Substitutions in a minibinder designed against bacterial ferritin

Target, a bacterial ferritin: MLSERLLRAMNEQVAKEWYSAGLYKAMEAYCQQEEFPGFANWFKVQAQEELVHGEKFFRFISSVGDRAWVLGITEPRNDYSSLLEMAEYGLSHEKVVTASINNLMDIARQDNNHAAQIMLQWFITEQVEEESSFSLLVRKLKLVEGDGKGLLALDQELGARVFTPPAGFIV

Starting binder, 63 residues: MSPEEIIEKVEKLTDEQLERFFYLADINTDTSKAAESMGDEEAEGAWDYEDWLWDQQMEILNQ

A model of the two together, with the target as the first chain:
């Protein structure tokens, strides 16, 4: 069973992960309005992955015999000044998520809760991929700045992204 | 490997393996926290090290 402090923080993390799904859905809609379907696809897949992330925390809470609690989720930012600024906002958001997971890990280590530590370590590793992929996207957008052909090629590249649900996600 | 699968495998470790697993986990977490204050280029080295630490943890589970 989770400590009261860890349980509260994990329920908050579920809401943060599903907030991220909404944020990336809003970015998808922005990309569609700006007529970049490849970027739209990339963020569509990202939103789907964030739903999985929230589901993993949600299921973990119940699996250890505690009460999952669905908290309120706020409206994300919907409009951006450019694709680059949007990607930078996404990277900044992922850094905030990493910090929140590290804070949860501090609590789990203080509690000597091995199951929670493993769960959170899995997410720390996932956040490496999240920050790395957003960092790469920002760098590619800077590289093609002022190059319409480069931007269209990047859009095509991002359009190839496919959502692959993890094993065990669908019961 | 899912977190649930990792938890199951960790339950089967010897005390010595368990101690080593969580020793590596602590270093991985501390590296992630240090990377929070790095610029993106500096953080790439930390991300590589985190990935390597994770691989070492998974290797313990496959012994």
């Amino acid at each position: 069973m989770l400590s009261e402090r860890l349980l509260r923080a994990m329920n908050e993390q579920v809401a943060k992960e599903w907030y991220s799904a909404g944020l990336y859905k809003a970015m998808e809609a922005y990309c569609q309005q700006e007529e970049f379907p490849g970027f739209a696809n990339w963020f569509k897949v990202q939103a789907q992955e964030e739903l999985v992330h929230g589901e993993k925390f949600f299921r973990f809470i119940s699996s250890v015999g505690d009460r999952a609690w669905v908290l309120g989720i706020t409206e994300p930012r919907n409009d951006y000044s450019s694709l680059l600024e949007m990607a930078e906002y996404g990277l900044s958001h992922e850094k905030v998520v990493t910090a929140s997971i590290n804070n949860l890990m501090d609590i789990a280590r203080q509690d000597n809760n091995h199951a929670a530590q493993i769960m959170l370590q899995w997410f720390i590793t996932e956040q490496v991929e999240e920050e790395s992929s957003f960092s790469l996207l920002v760098r590619k957008l800077k590289l093609v700045e002022g190059d319409g052909k480069g931007l269209l090629a990047l859009d095509q590249e991002l359009g190839a992204r496919v959502f692959t649900p993890p094993a065990g996600f669908i019961v | 490997m899912s977190p649930e699968e990792i938890i199951e495998k960790v339950e089967k470790l010897t005390d010595e393996q368990l101690e080593r697993f969580f020793y590596l986990a602590d270093i991985n977490t501390d590296t992630s926290k240090a990377a929070e204050s790095m610029g993106d280029e500096e953080a790439e080295g930390a991300w590589d090290y985190e990935d390597w630490l994770w691989d070492q943890q998974m290797e313990i589970l496959n012994q």

The site was a helical surface of the target, with nonpolar residues (M105, I118, M119, W122, I124, V128) among polar and charged ones (K95, N102, D106, R109, H114, Q117, Q121, R139). The binder's first helix lay against target I118, its second ran from target H114 toward N102, and its third crossed target V128. Structures and outcomes were all computed rather than measured, with each effect judged from how a predicted interface was rated. Each mutant was made from the template, the best design up to that point, and compared with it.

With A25L, in the binder's second helix, the modelled interface deteriorated sharply. Alanine had only grazed target Q121, whereas leucine packed against target M105, Q117 and Q121. Elsewhere, binder I7 traded target I118 for F60, and binder D26 stopped packing against target R109. In this background the added bulk may have disturbed the wider fit.

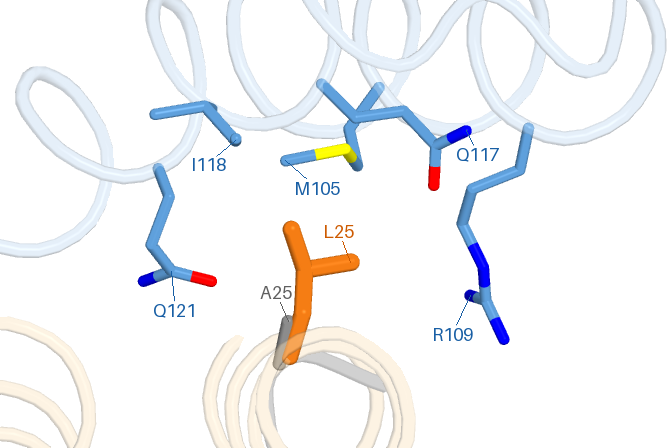
A25L is shown with target M105, R109, Q117, I118 and Q121, with the old side chain gray, the new one orange and target residues blue. In every panel, a dashed line is a polar contact in that particular model; a bond that most other predictions lack is treated as absent in the text.

T29V and E44S together made the modelled interface deteriorate. Valine kept threonine's contacts from the second helix to target M105 and I124, but serine, in the third helix, lost the salt bridge to target R139. The hydrogen bond from binder S32 to target N102 also disappeared, along with some nearby packing. The missing charge pair was a plausible cause, though neither substitution was tested alone.

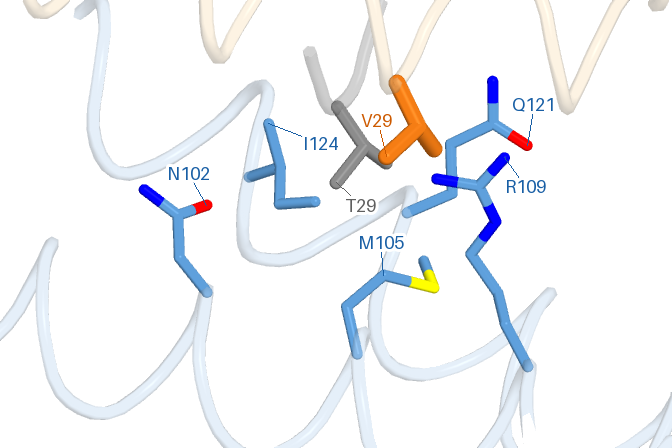
T29V is shown with target N102, M105, R109, Q121 and I124.

The mutant carrying L18N and E36A showed a large deterioration. At opposite ends of the second helix, binder L18 had rested on target H114, and binder E36 had touched target A99 and hydrogen-bonded to N102. The mutant could not be placed reliably on the target, so its contacts offered no explanation.

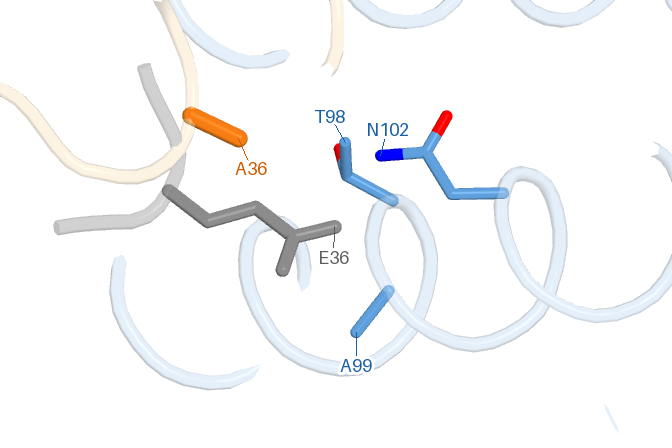
E36A is shown with target T98, A99 and N102.

When F22N was combined with D51K, the modelled interface deteriorated severely. In the second helix, the phenylalanine ring had covered target H114, Q117 and I118, while asparagine held no lasting contact. Lysine, in the third helix, formed a salt bridge with target E129. Loss of the aromatic packing probably outweighed that gain, although the effects were not separated.

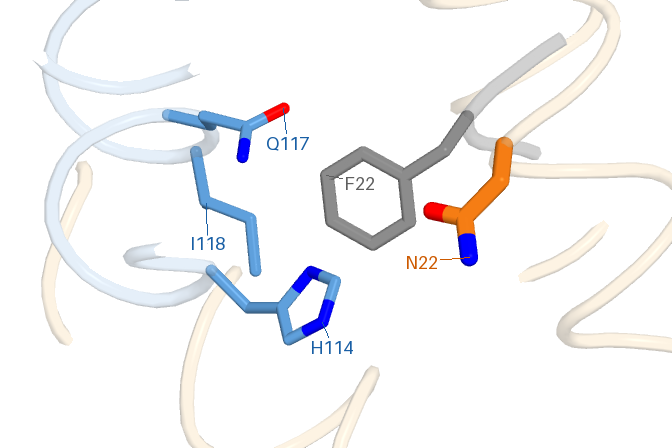
F22N is shown with target H114, Q117 and I118.

V10M, in the first helix, caused a large deterioration. Valine had sat against target I118, and the mutant's placement was too uncertain to interpret. A long methionine may not have fitted a space suited to a short, branched side chain.

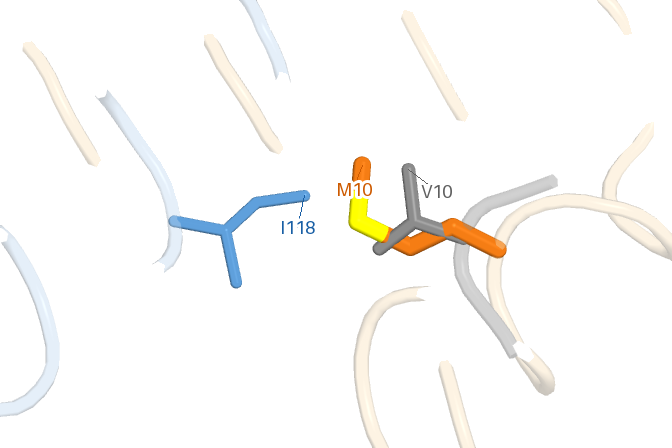
V10M is shown with target I118.

The modelled interface deteriorated with N28D and E44D. Binder N28, in the second helix, had packed against target Q121, whereas aspartate only brushed target T125. Binder D44 kept its charge but lost the salt bridge to target R139, presumably for lack of reach. The binder also shifted, its P3 moving from target M119 and W122 to K56, R59 and F60. Either substitution could have been responsible.

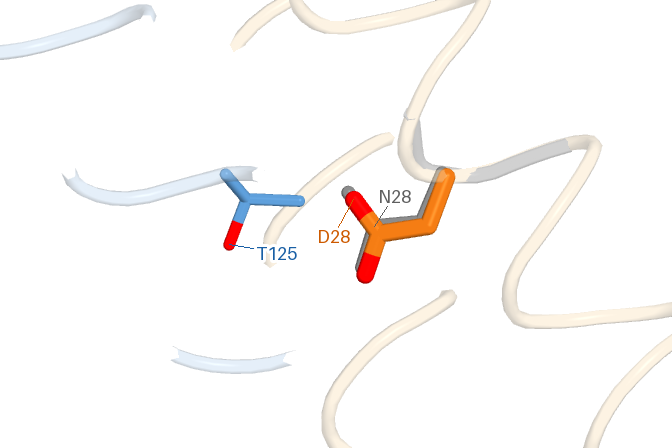
N28D is shown with target T125, with the old binder superimposed on the new pose.

D51L improved the modelled interface greatly. Aspartate, in the third helix, had made only glancing contact with target T125 and V128, while leucine packed against V128. A nonpolar side chain could cover that valine without the cost of stripping water from a charge, which probably explained the gain. This mutant replaced the starting design as the template.

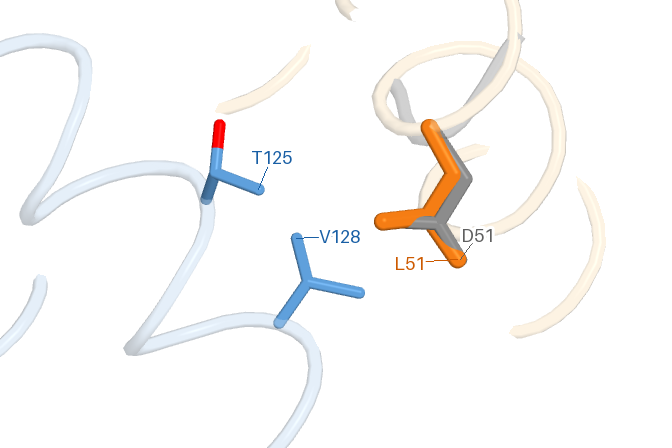
D51L is shown with target T125 and V128.

Adding L18F and D30Q, both in the second helix, brought a severe deterioration. In the template, binder L18 lay at the edge of contact with target H114, and binder D30 formed a salt bridge with target R109. No dependable placement emerged for the mutant, leaving both the added bulk and the lost charge as possible causes.

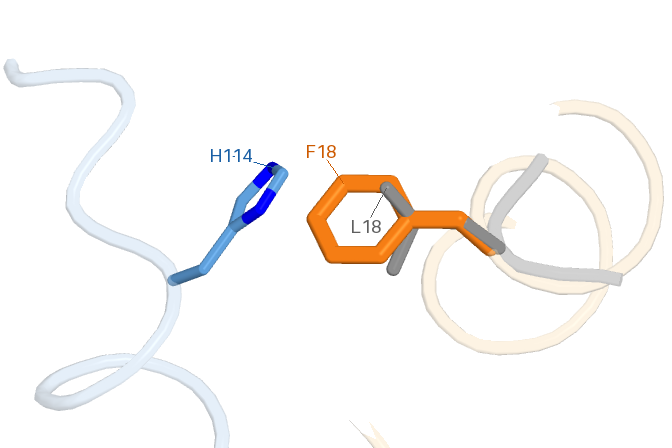
L18F is shown with target H114, with the mutant superimposed on the earlier design's pose.

With F22Y, the modelled interface deteriorated sharply. Tyrosine stayed against target H114 and added a hydrogen bond to it, but gave up phenylalanine's packing against target Q117 and I118. Accommodating the hydroxyl apparently cost more in ring contact than the bond returned. As with asparagine, a more polar residue here failed to cover the patch.

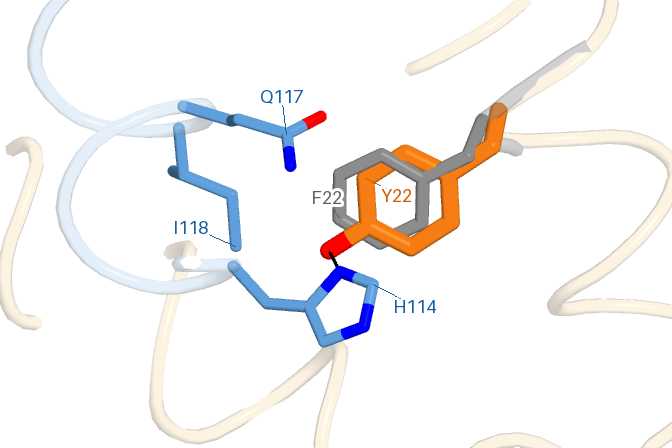
F22Y is shown with target H114, Q117 and I118.

A large deterioration followed W47I, in the third helix. Tryptophan had spanned target V128, E131, S132 and S135, of which isoleucine reached only V128. The position seemed to need the breadth of the ring as well as its nonpolar character.

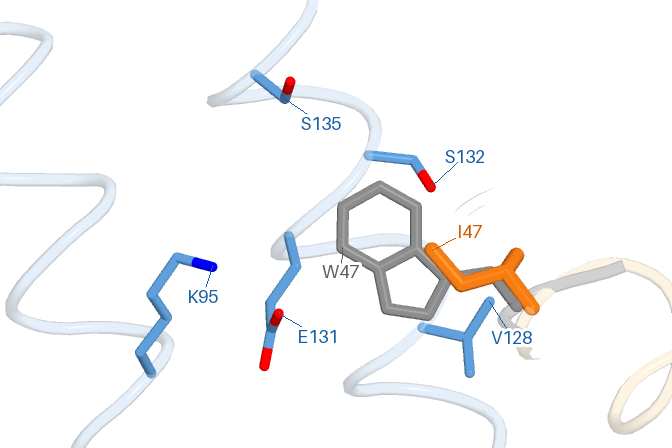
W47I is shown with target K95, V128, E131, S132 and S135.

I7M left the modelled interface essentially unchanged. Isoleucine, in the first helix, had contacted target A115 and I118, and methionine kept I118 while exchanging A115 for target F60 and M119. The two sets of nonpolar contacts appeared roughly equivalent, and the template retained isoleucine.

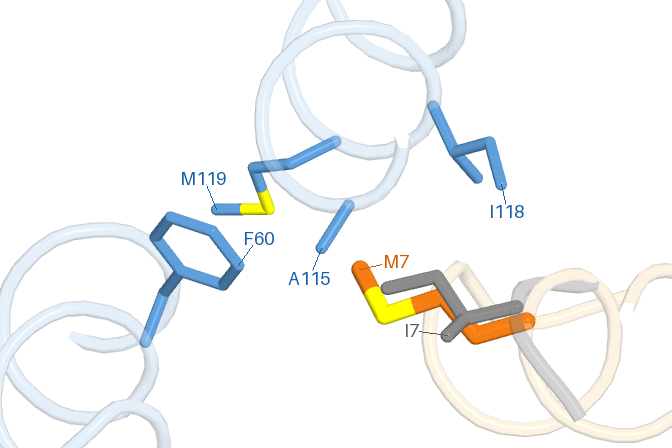
I7M is shown with target F60, A115, I118 and M119.

N28H made no appreciable difference to the modelled interface. Histidine preserved asparagine's packing against target Q121, reached target I124, and hydrogen-bonded to target Q121 and T125. Binder F21 gained contact with target I118, while binder T29 lost target I124. The contacts did not explain why these additions brought no net benefit, and the substitution was not carried into the next mutant.

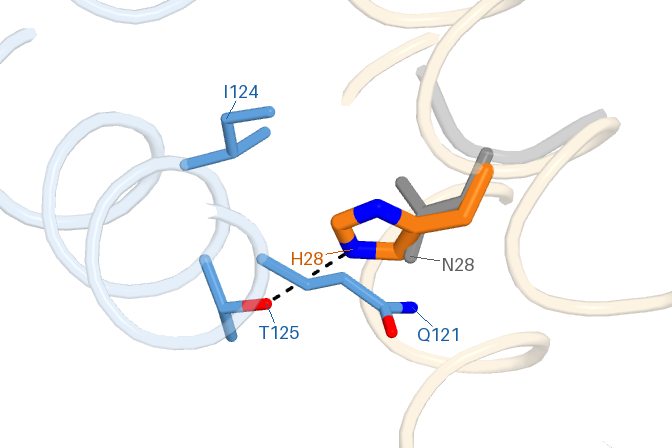
N28H is shown with target Q121, I124 and T125.

E36D caused the modelled interface to deteriorate. Glutamate had touched target A99 and hydrogen-bonded to target N102. The shorter aspartate lost both interactions and lay near target E131, where repulsion between negative charges probably added to the cost.

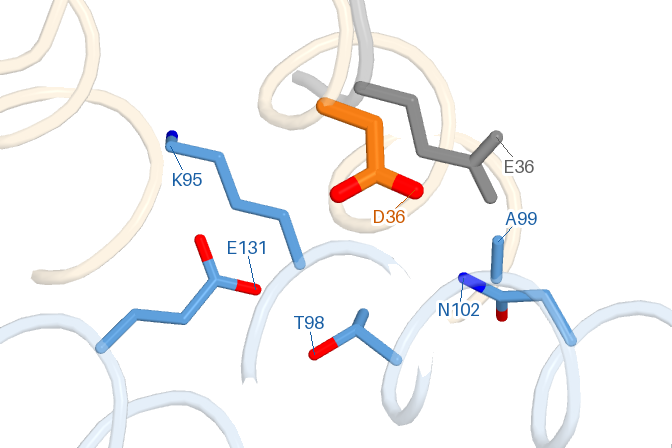
E36D is shown with target K95, T98, A99, N102 and E131.

The mutant combining S2M and N28I showed a deterioration. Serine, in the binder's N-terminal loop, had no stable partner, and methionine merely skimmed target K56 and W122. Isoleucine replaced asparagine's packing against target Q121 with marginal contact to Q121 and I124. Neither nonpolar side chain was well seated, though their separate effects were unknown.

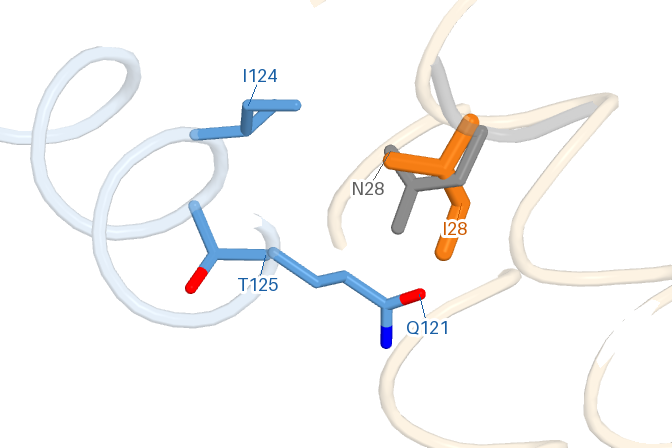
N28I is shown with target Q121, I124 and T125.

The modelled interface deteriorated with D30Y. Tyrosine found no consistent contact to replace the salt bridge to target R109, and binder D26 also lost its packing against that arginine. This suggested that the arginine was best held by the acidic pair D26 and D30, one helical turn apart on the binder.

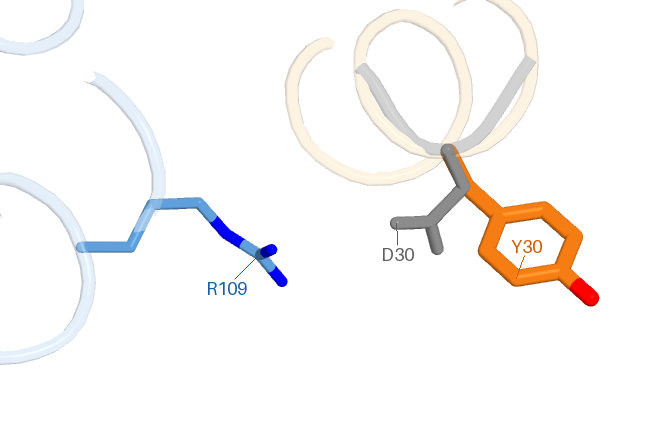
D30Y is shown with target R109.

L18A with Q57L produced a large deterioration. Alanine lost leucine's faint contact with target H114, while binder position 57, in the third helix, remained only just in reach of target Q121. Binder F22 lost target Q117, and binder A25 gained target Q121. These small changes did not readily account for so large an effect, although L18 may have supported F22 or the binder's own fold.

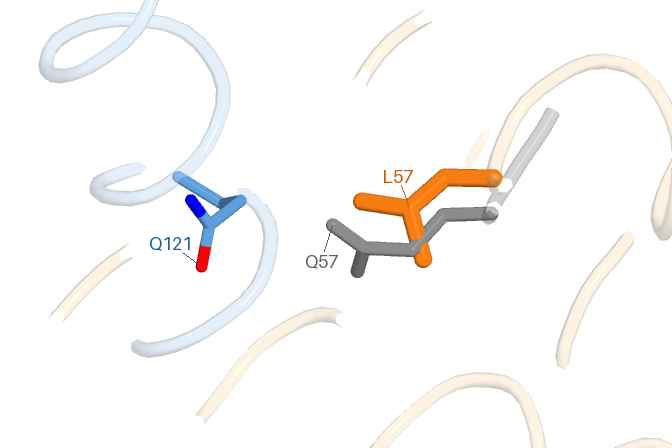
Q57L is shown with target Q121.

With A25L and N28H together, the modelled interface improved. Leucine packed against target M105, Q117 and Q121, where alanine had scarcely reached Q121. Histidine kept asparagine's contact with target Q121, took over target I124 from binder T29, and hydrogen-bonded to target T125. Binder F21 again met target I118. Because N28H alone had been neutral on this template, adding leucine made the difference, even though A25L had been very harmful in the starting design. Its benefit therefore appeared to depend on binder H28, L51 or both. Both substitutions were kept.

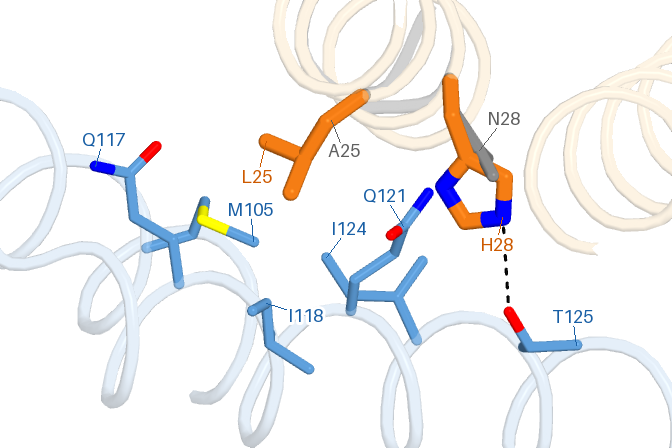
N28H and A25L are shown with target M105, Q117, I118, Q121, I124 and T125.

The best design overall carried A25L, N28H and D51L. Its modelled interface was greatly improved over the start and was predicted with confidence.

Final binder: MSPEEIIEKVEKLTDEQLERFFYLLDIHTDTSKAAESMGDEEAEGAWDYELWLWDQQMEILNQ

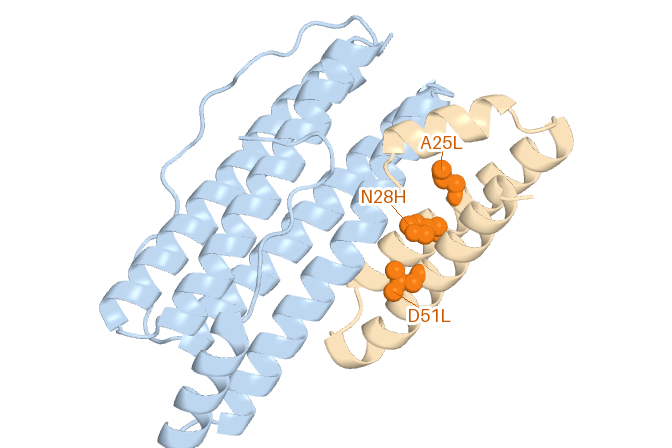
The whole final complex is shown with the target pale blue, the binder pale orange and the side chains that differ from the start as orange spheres.

Against this target, the predictions favored closely fitted nonpolar side chains at the center of the interface. These were phenylalanine at binder position 22 over target H114, Q117 and I118, and tryptophan at 47 with leucine at 51 around target V128. Beside target I118, binder position 10 did far better with valine than methionine, while 7 accepted isoleucine or methionine. Leucine at binder 25, facing target M105, Q117 and Q121, was favored in the presence of binder H28 and L51. Binder L18 seemed worth keeping, since every mutant that replaced it deteriorated sharply, although each carried a second substitution.

Around that center, the predictions favored acidic side chains that reached their partners: aspartate at binder 30 for target R109, glutamate at 36 for target N102, and probably glutamate at 44 for target R139. They weighed against shortening those glutamates, removing the charge pairs, placing an acid near target E131, shrinking binder W47 or making binder F22 more polar. An added hydrogen bond or a larger side chain was not enough when it came at the expense of existing packing.